The binder covers a helical stretch near the N-terminus of its target, a bacterial transferase hexapeptide repeat protein from Segatella. This surface mixes aliphatic, aromatic and positively charged side chains. Every structure and binding effect here is computed, not measured.

Target sequence: MWLIEQFYKWKINRLCRQMYSTGKNIYLTVPFSVSAPELISIGDYSKILGGFTFIGTKGKLRIGDYTEISTDFTVVTDNHTPTVGIPYTFTGSLHINDKSQDIEVSDDCWIGTRVILLPGSKIGRGSVVGACSLVNKPFPPYAVIAGIPAKIIGVKFEKAQILAHEQAVYPPSKRLSMSDLDNLFNTYYHGMKVLGTASISDVDKRKYESKLQELGISPKKFIDE

Starting binder, a 63-residue minibinder: RRRRFLDNPADRRRYERLERRLMELMAEYDEMVDEDPDAMNSPEGQRLEREMERIMAQVERLN

Backbone model:
């Protein structure tokens, strides 16, 4: 094994050992800048590509299962509150009136390159965040999110397709109900553009089935309670 | 792909010294942080990280 590869593998393993929790078969790459890894949880089969930056002292980052995060992902869980009578150099360095809020990226999300999550961000399960987006608030499941600041610009699937997807991916106890889906669409997605598809070629289906077999994954147990 | 420093005995010896030093620093860092995880942010932890990066830069120049 080449010395550079050994060193990078060691760095990644060290980071994983220091995290609050890591799921099975996670994939992380260098570079990264993480000073407080004990604040980070990553679920099963999730991936974070190179350029990951975590900035926080108290706020936690939780990443769910089967989430794909592209390059240059930045997470900020703390804010330096401007305080009357005290210049920022001192409020910042002395942590005067600092605030923190946890950040969550749920299961089965895709986070595009150069996305920034600010304190209080929540990415609902099954969501897509477009490249270069800045998120500063919670978003519902199955949202397609983009912009600075980020807004909902679409939905991942049509309602019936979400129901089918939920049945394929989640155990019965975790699935969104038809009532939940009705509420989501009435509140957020009426008339919104649909990103995804139910169509799959035989070649791609075989690729997927082969991958599941390689990993020892049963289709009925993808995401646990 | 073949590494060119392996054809030059002086460069090979330098690479081997860098490799030994890097492995020592990695082990020292592991011991320190295993005992006290907060040590990764300490001045000593940061010095170890900088030294390992300096060694890697030298290794890169031998390629």
């Amino acid at each position: 094994m080449w010395l550079i590869e050994q060193f990078y593998k060691w760095k990644i393993n060290r980071l994983c050992r220091q995290m609050y929790s890591t799921g099975k078969n996670i994939y992380l790459t260098v570079p990264f800048s993480v000073s407080a890894p004990e604040l980070i949880s990553i679920g099963d089969y999730s991936k974070i590509l190179g350029g990951f930056t975590f900035i926080g002292t108290k706020g936690k980052l939780r990443i769910g299962d089967y989430t794909e995060i592209s390059t240059d992902f930045t997470v900020v869980t703390d804010n330096h509150t401007p305080t009357v009578g005290i210049p920022y150099t001192f409020t910042g360095s002395l942590h005067i009136n600092d605030k923190s809020q946890d950040i969550e990226v749920s299961d089965d999300c895709w986070i595009g390159t150069r996305v920034i999550l600010l304190p209080g961000s929540k990415i609902g399960r099954g969501s897509v965040v477009g490249a270069c987006s800045l998120v500063n608030k919670p978003f519902p499941p199955y949202a397609v999110i983009a912009g600075i600041p980020a807004k909902i610009i679409g939905v991942k699937f049509e309602k019936a397709q979400i129901l089918a997807h939920e049945q394929a991916v989640y155990p019965p106890s975790k699935r969104l109900s038809m009532s939940d889906l009705d509420n989501l669409f009435n509140t957020y997605y009426h008339g919104m553009k649909v990103l995804g598809t139910a169509s799959i070629s035989d070649v791609d289906k075989r690729k997927y089935e082969s991958k599941l077999q390689e990993l020892g994954i049963s289709p009925k147990k993808f995401i646990d309670e | 792909r073949r590494r060119r420093f392996l054809d030059n005995p002086a460069d090979r010896r330098r690479y081997e010294r860098l490799e030994r030093r890097l492995m020592e620093l990695m082990a020292e860092y592991d011991e320190m942080v295993d005992e006290d995880p907060d040590a990764m942010n300490s001045p000593e932890g940061q010095r170890l990280e900088r030294e390992m990066e300096r060694i890697m830069a030298q290794v890169e120049r031998l390629n």

Each mutant is made from, and compared with, the baseline: the best design so far.

## Mutant 1: D34E/E60R

Q: Is D34E/E60R predicted to be an upgrade over the baseline?

A: No, it's a downgrade. In the binder's helix 1, D34 forms salt bridges with target R14 and R17, while the longer E34 finds no steady partner. In helix 3, E60 rests against target I4, whereas R60 hydrogen-bonds to target Y8. The lost bridges may matter, though binder D30 gains one to target R17 and neither change is tested alone. Both are dropped.

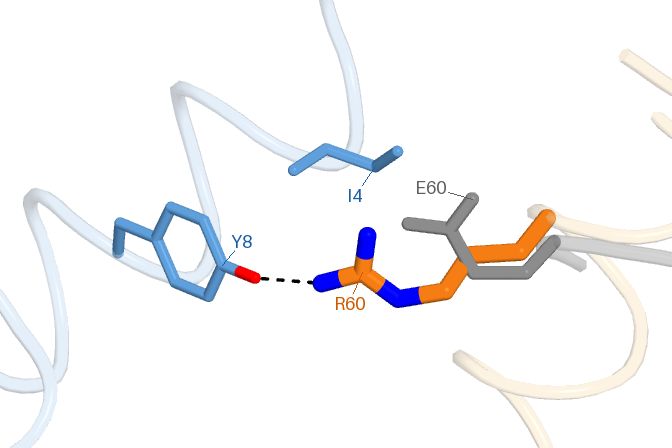
E60R near target I4 and Y8, with the old side chain gray, the new one orange and target residues blue. Only one of the repeated predictions is pictured each time, with dashes for its possible hydrogen bonds; the description keeps to bonds found in a majority of the models.

## Mutant 2: R61A

Q: Is R61A neutral for predicted binding?

A: Yes, neutral. Neither arginine nor alanine at this helix 3 position makes lasting contact with the target, so there is probably little to lose. The baseline stands.

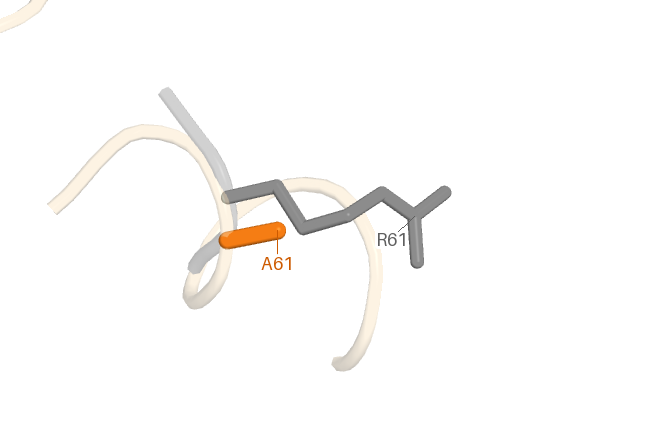
R61A, with no target residue close enough to draw.

## Mutant 3: L22D

Q: Is the L22D mutant expected to bind worse?

A: Yes, far worse. Binder L22, in helix 1, nestles against target L3 and F7. With aspartate, the binder cannot be placed reliably. A charge among these greasy side chains would give up its water with nothing to pair with, which likely explains the result. L22 stays.

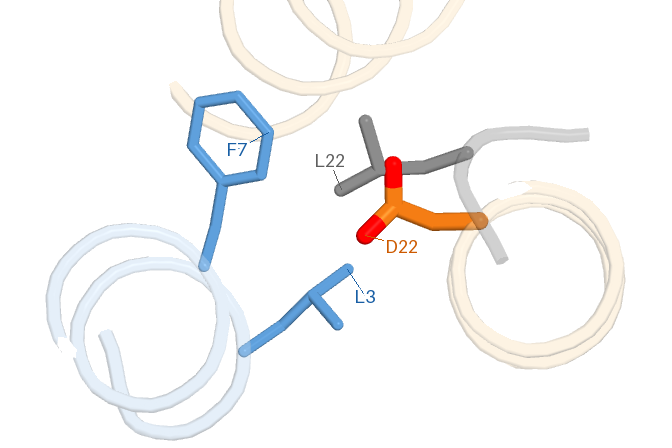
L22D beside target L3 and F7.

## Mutant 4: Y15W/N41T

Q: With Y15W/N41T, does the modelled binder become less sticky?

A: Yes, much less sticky. Y15 in helix 1 leans on target L3, and N41 in helix 2 hydrogen-bonds to the backbone of target S35. The mutant has no dependable binding arrangement. Tryptophan may be too bulky or threonine too short, but their effects cannot be separated. Neither is kept.

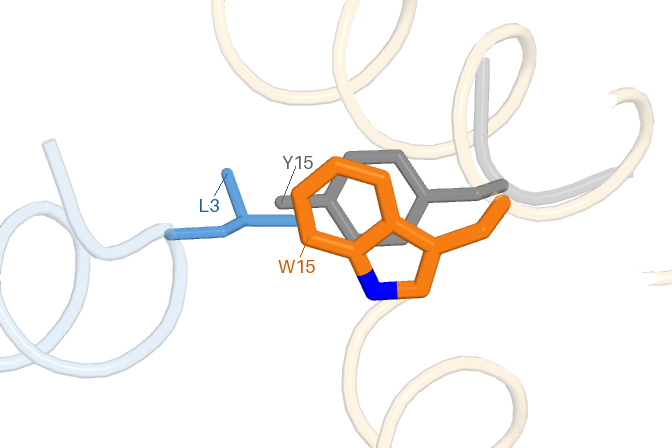
Y15W beside target L3.

## Mutant 5: R3V

Q: Does R3V weaken the predicted interaction?

A: No, it is essentially unaffected. Binder R3, in the N-terminal loop, only grazes target W2, and valine makes no lasting contact. So faint a touch seems dispensable. The baseline is unchanged.

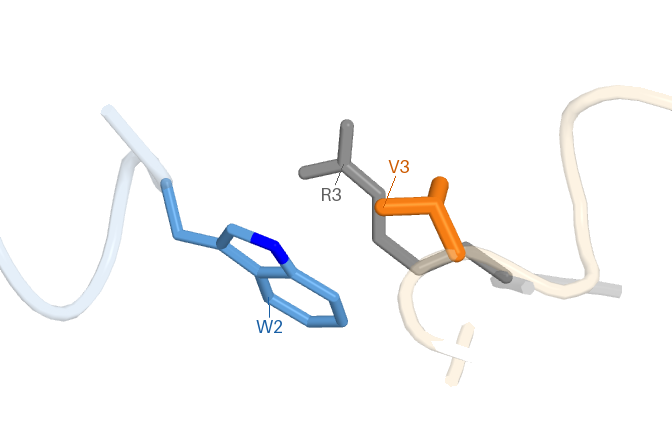
R3V near target W2.

## Mutant 6: R3Q

Q: Is R3Q an upgrade in computed binding?

A: No, it's a sideways move. Glutamine brushes target W2 as lightly as arginine does, again suggesting that this loop position needs no positive charge. R3 remains.

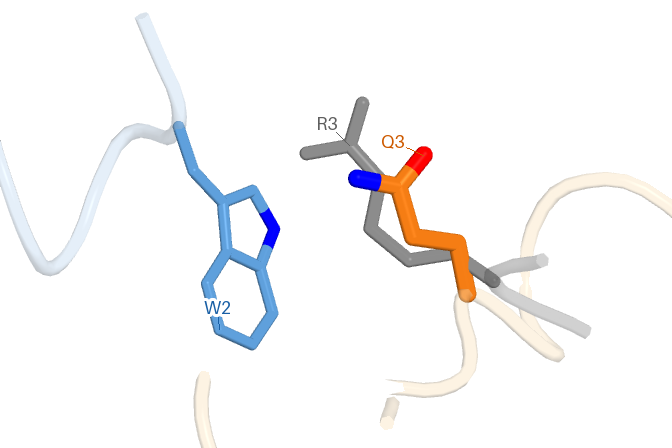
R3Q near target W2.

## Mutant 7: M56F

Q: Is M56F predicted to be a neutral change?

A: No, it's strongly detrimental. M56 in helix 3 fits against target I4 and F7. Phenylalanine keeps both and reaches target Y8, and other contacts appear elsewhere. However, binder D30 loses its packing with target W10 and its salt bridge to R14, and binder V33 also leaves target R14. The rigid ring may shift the binder where flexible methionine adapts. M56 stays.

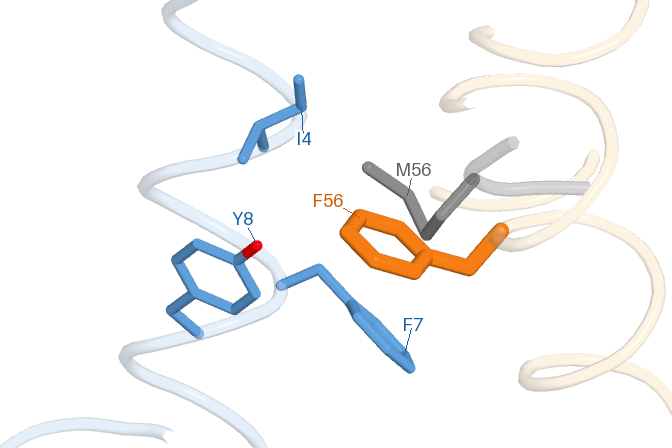
M56F among target I4, F7 and Y8.

## Mutant 8: Y29W/E53Y

Q: Is the Y29W/E53Y mutant expected to bind worse?

A: No, better. In helix 1, Y29 lies against target W10 and R14, and the larger W29 extends to R17 as well. In helix 3, position 53 trades glutamate's salt bridge with target K11 for tyrosine's contact with target F7. Broad rings plausibly suit these aromatic and arginine side chains, outweighing losses such as binder D30's hydrogen bond to target W10. Neither change can be credited alone, and the pair enters the baseline.

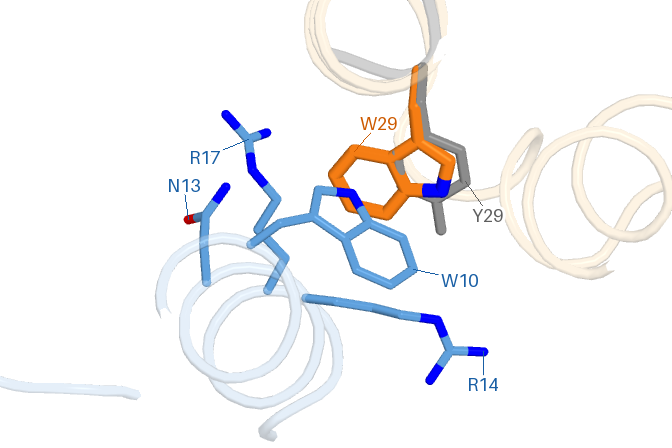
Y29W with target W10, N13, R14 and R17, the old binder laid onto the new pose.

## Mutant 9: L22F

Q: Does L22F make the binder less sticky in the prediction?

A: No, it becomes stickier. Phenylalanine keeps leucine's partners, target L3 and F7, and probably covers them more fully. Given aspartate's poor showing, this helix 1 position appears to favor nonpolar bulk. Binder loop residues R3, F5 and L6 also settle against target W2, while a few contacts elsewhere fade. L22F joins the baseline.

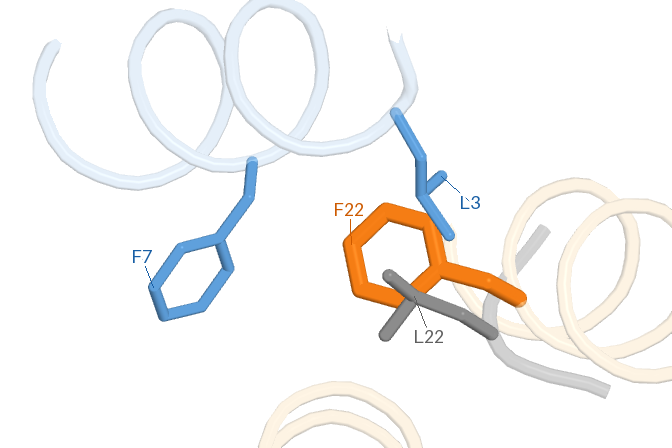
L22F beside target L3 and F7.

## Mutant 10: Y15F/M52L

Q: Does Y15F/M52L weaken the modelled interaction?

A: Yes, it weakens it. Binder Y15 now touches target W2 and L3 and hydrogen-bonds to the L3 backbone. F15 contacts target M1 and L3 but, lacking the hydroxyl, loses that bond. In helix 3, L52 meets target W10 just as M52 does. The missing bond is a plausible cause, though M52L may contribute. Both changes are discarded.

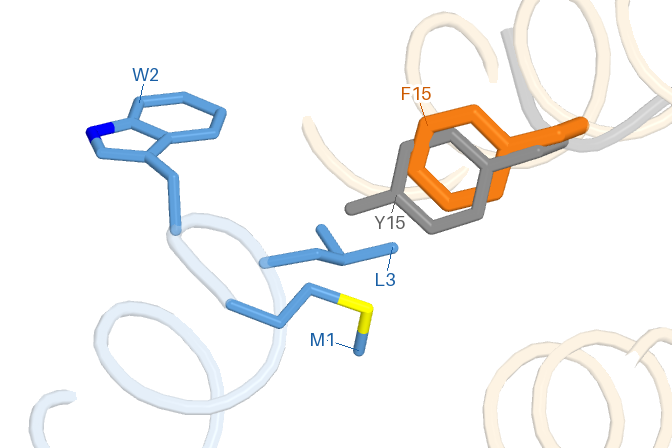
Y15F near target M1, W2 and L3.

## Mutant 11: R1G

Q: Is R1G a predicted upgrade?

A: No, it's a sideways move. The binder's first residue has no steady partner on the target as either arginine or glycine, so its side chain seems unimportant. The baseline holds.

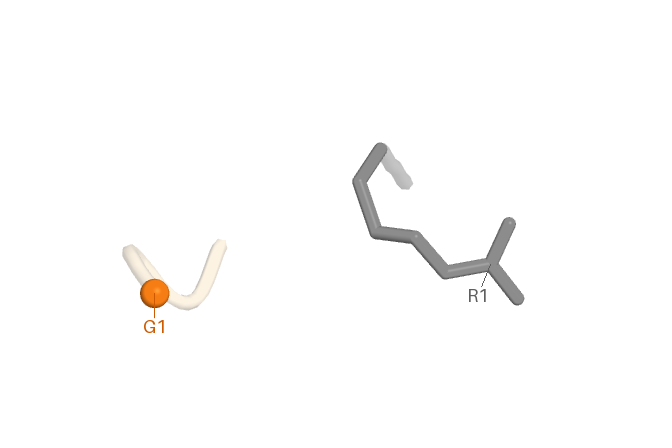
R1G, with the old binder laid onto the new pose and no target residue near enough to draw.

## Mutant 12: R3P

Q: Is R3P neutral as far as computed binding goes?

A: Yes, neutral. Binder R3 rests on target W2, whereas proline meets target M1. Target W2 exchanges binder F5, L6 and Y15 for E19 and M23, suggesting that this edge of the interface can rearrange at little cost. R3P is not adopted.

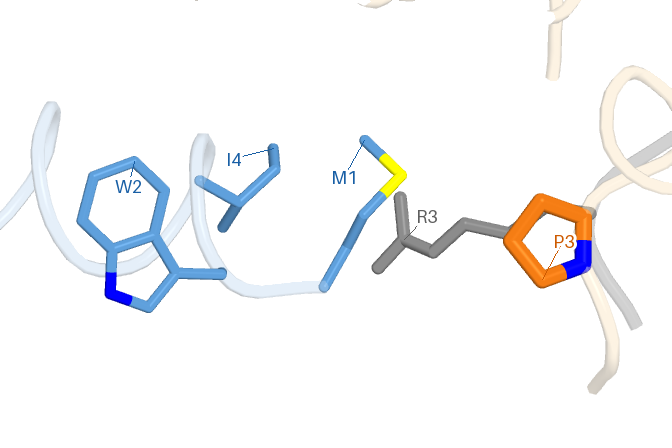
R3P near target M1, W2 and I4.

## Mutant 13: N41Y

Q: Is the N41Y mutant expected to bind worse?

A: No, about equally. In this baseline, N41 of helix 2 has no lasting target contact. Tyrosine adds a hydrogen bond to target Q18, but binder W29 loses touch with target R17, and the two effects may cancel. N41 stays.

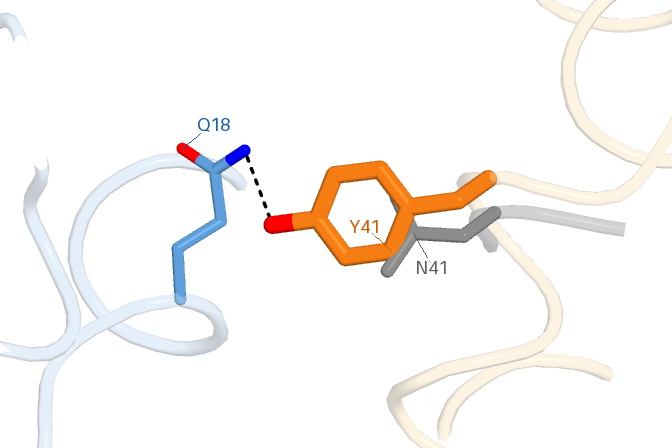
N41Y beside target Q18.

## Mutant 14: Y15F/D30Q

Q: With Y15F/D30Q, is the binder predicted to become less sticky?

A: Yes, less sticky. F15 again gives up the hydrogen bond to the target L3 backbone. Also in helix 1, D30 only skims target N13 and R17, while Q30 hydrogen-bonds to N13. Both mutants containing Y15F fall behind, which points to the tyrosine hydroxyl without isolating it. Neither change is carried forward.

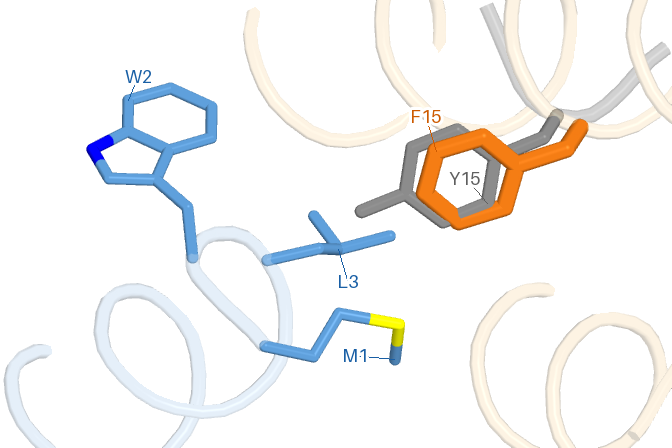
Y15F with target M1, W2 and L3.

## Mutant 15: M40Q

Q: Does M40Q weaken the computed interaction?

A: Yes, greatly. M40 in helix 2 sits against target Q18, while the similarly sized but polar glutamine hardly reaches target R14 and Q18. Nonpolar packing may matter here, although this small difference in contacts does not fully explain so large a drop. M40 is retained.

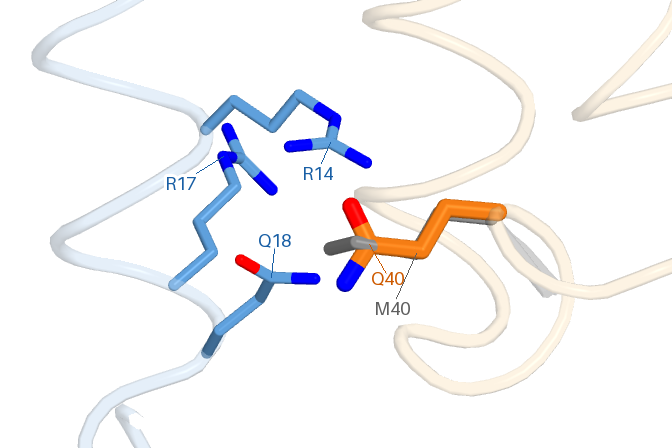
M40Q near target R14, R17 and Q18.

## Mutant 16: M26L/E49K

Q: Is M26L/E49K an upgrade for predicted binding?

A: No, it's a steep downgrade. M26 in helix 1 presses against target W10. E49 in helix 3 lies along target W10 and R14 and forms a salt bridge with R14. The mutant cannot be positioned with confidence. Lysine would turn that attraction into repulsion, and branched leucine may fit poorly, so either could be responsible. The baseline stands.

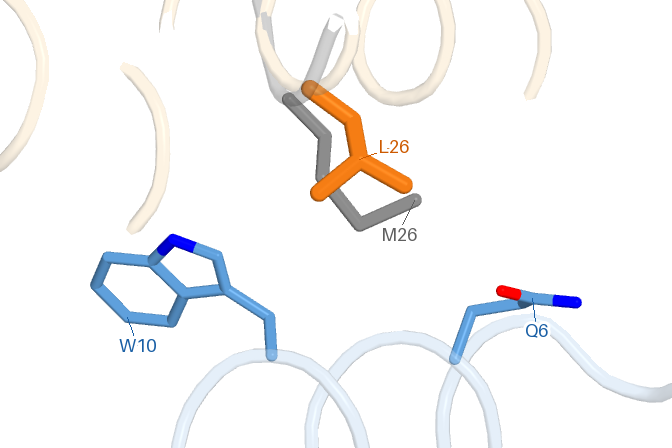
M26L near target Q6 and W10, the mutant laid onto the earlier design's pose.

## What this target wants

The best design carries L22F/Y29W/E53Y and is predicted to bind far better than the starting binder, with a confidently modelled interface.

Final binder: RRRRFLDNPADRRRYERLERRFMELMAEWDEMVDEDPDAMNSPEGQRLEREMYRIMAQVERLN

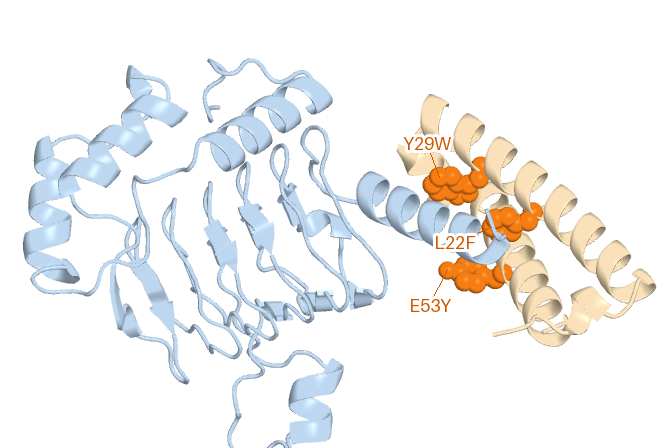
The final complex, with the target pale blue, the binder pale orange and side chains that differ from the start as orange spheres.

The predictions favor nonpolar cover along target L3, I4, F7 and W10. Binder F22 and M56 give the clearest evidence: an aromatic ring suits position 22, while flexible methionine is preferred to a ring at 56. Binder W29 and Y53, favored as a pair, add aromatic surface and join M26 and M52 around target W10.

Around that core, the models favor keeping methionine at binder position 40, against target Q18. More tentatively, they favor tyrosine at 15 for its bond to the target L3 backbone, and acidic D34 and E49 opposite target R17 and R14. Binder positions 1, 3 and 61 tolerate the changes tried, as does 41 with tyrosine.

The predictions argue against aspartate at binder position 22, phenylalanine at 56 and glutamine at 40, and suggest caution with a positive charge facing target R14. An added contact alone does not ensure better predicted binding, especially when others are lost in exchange.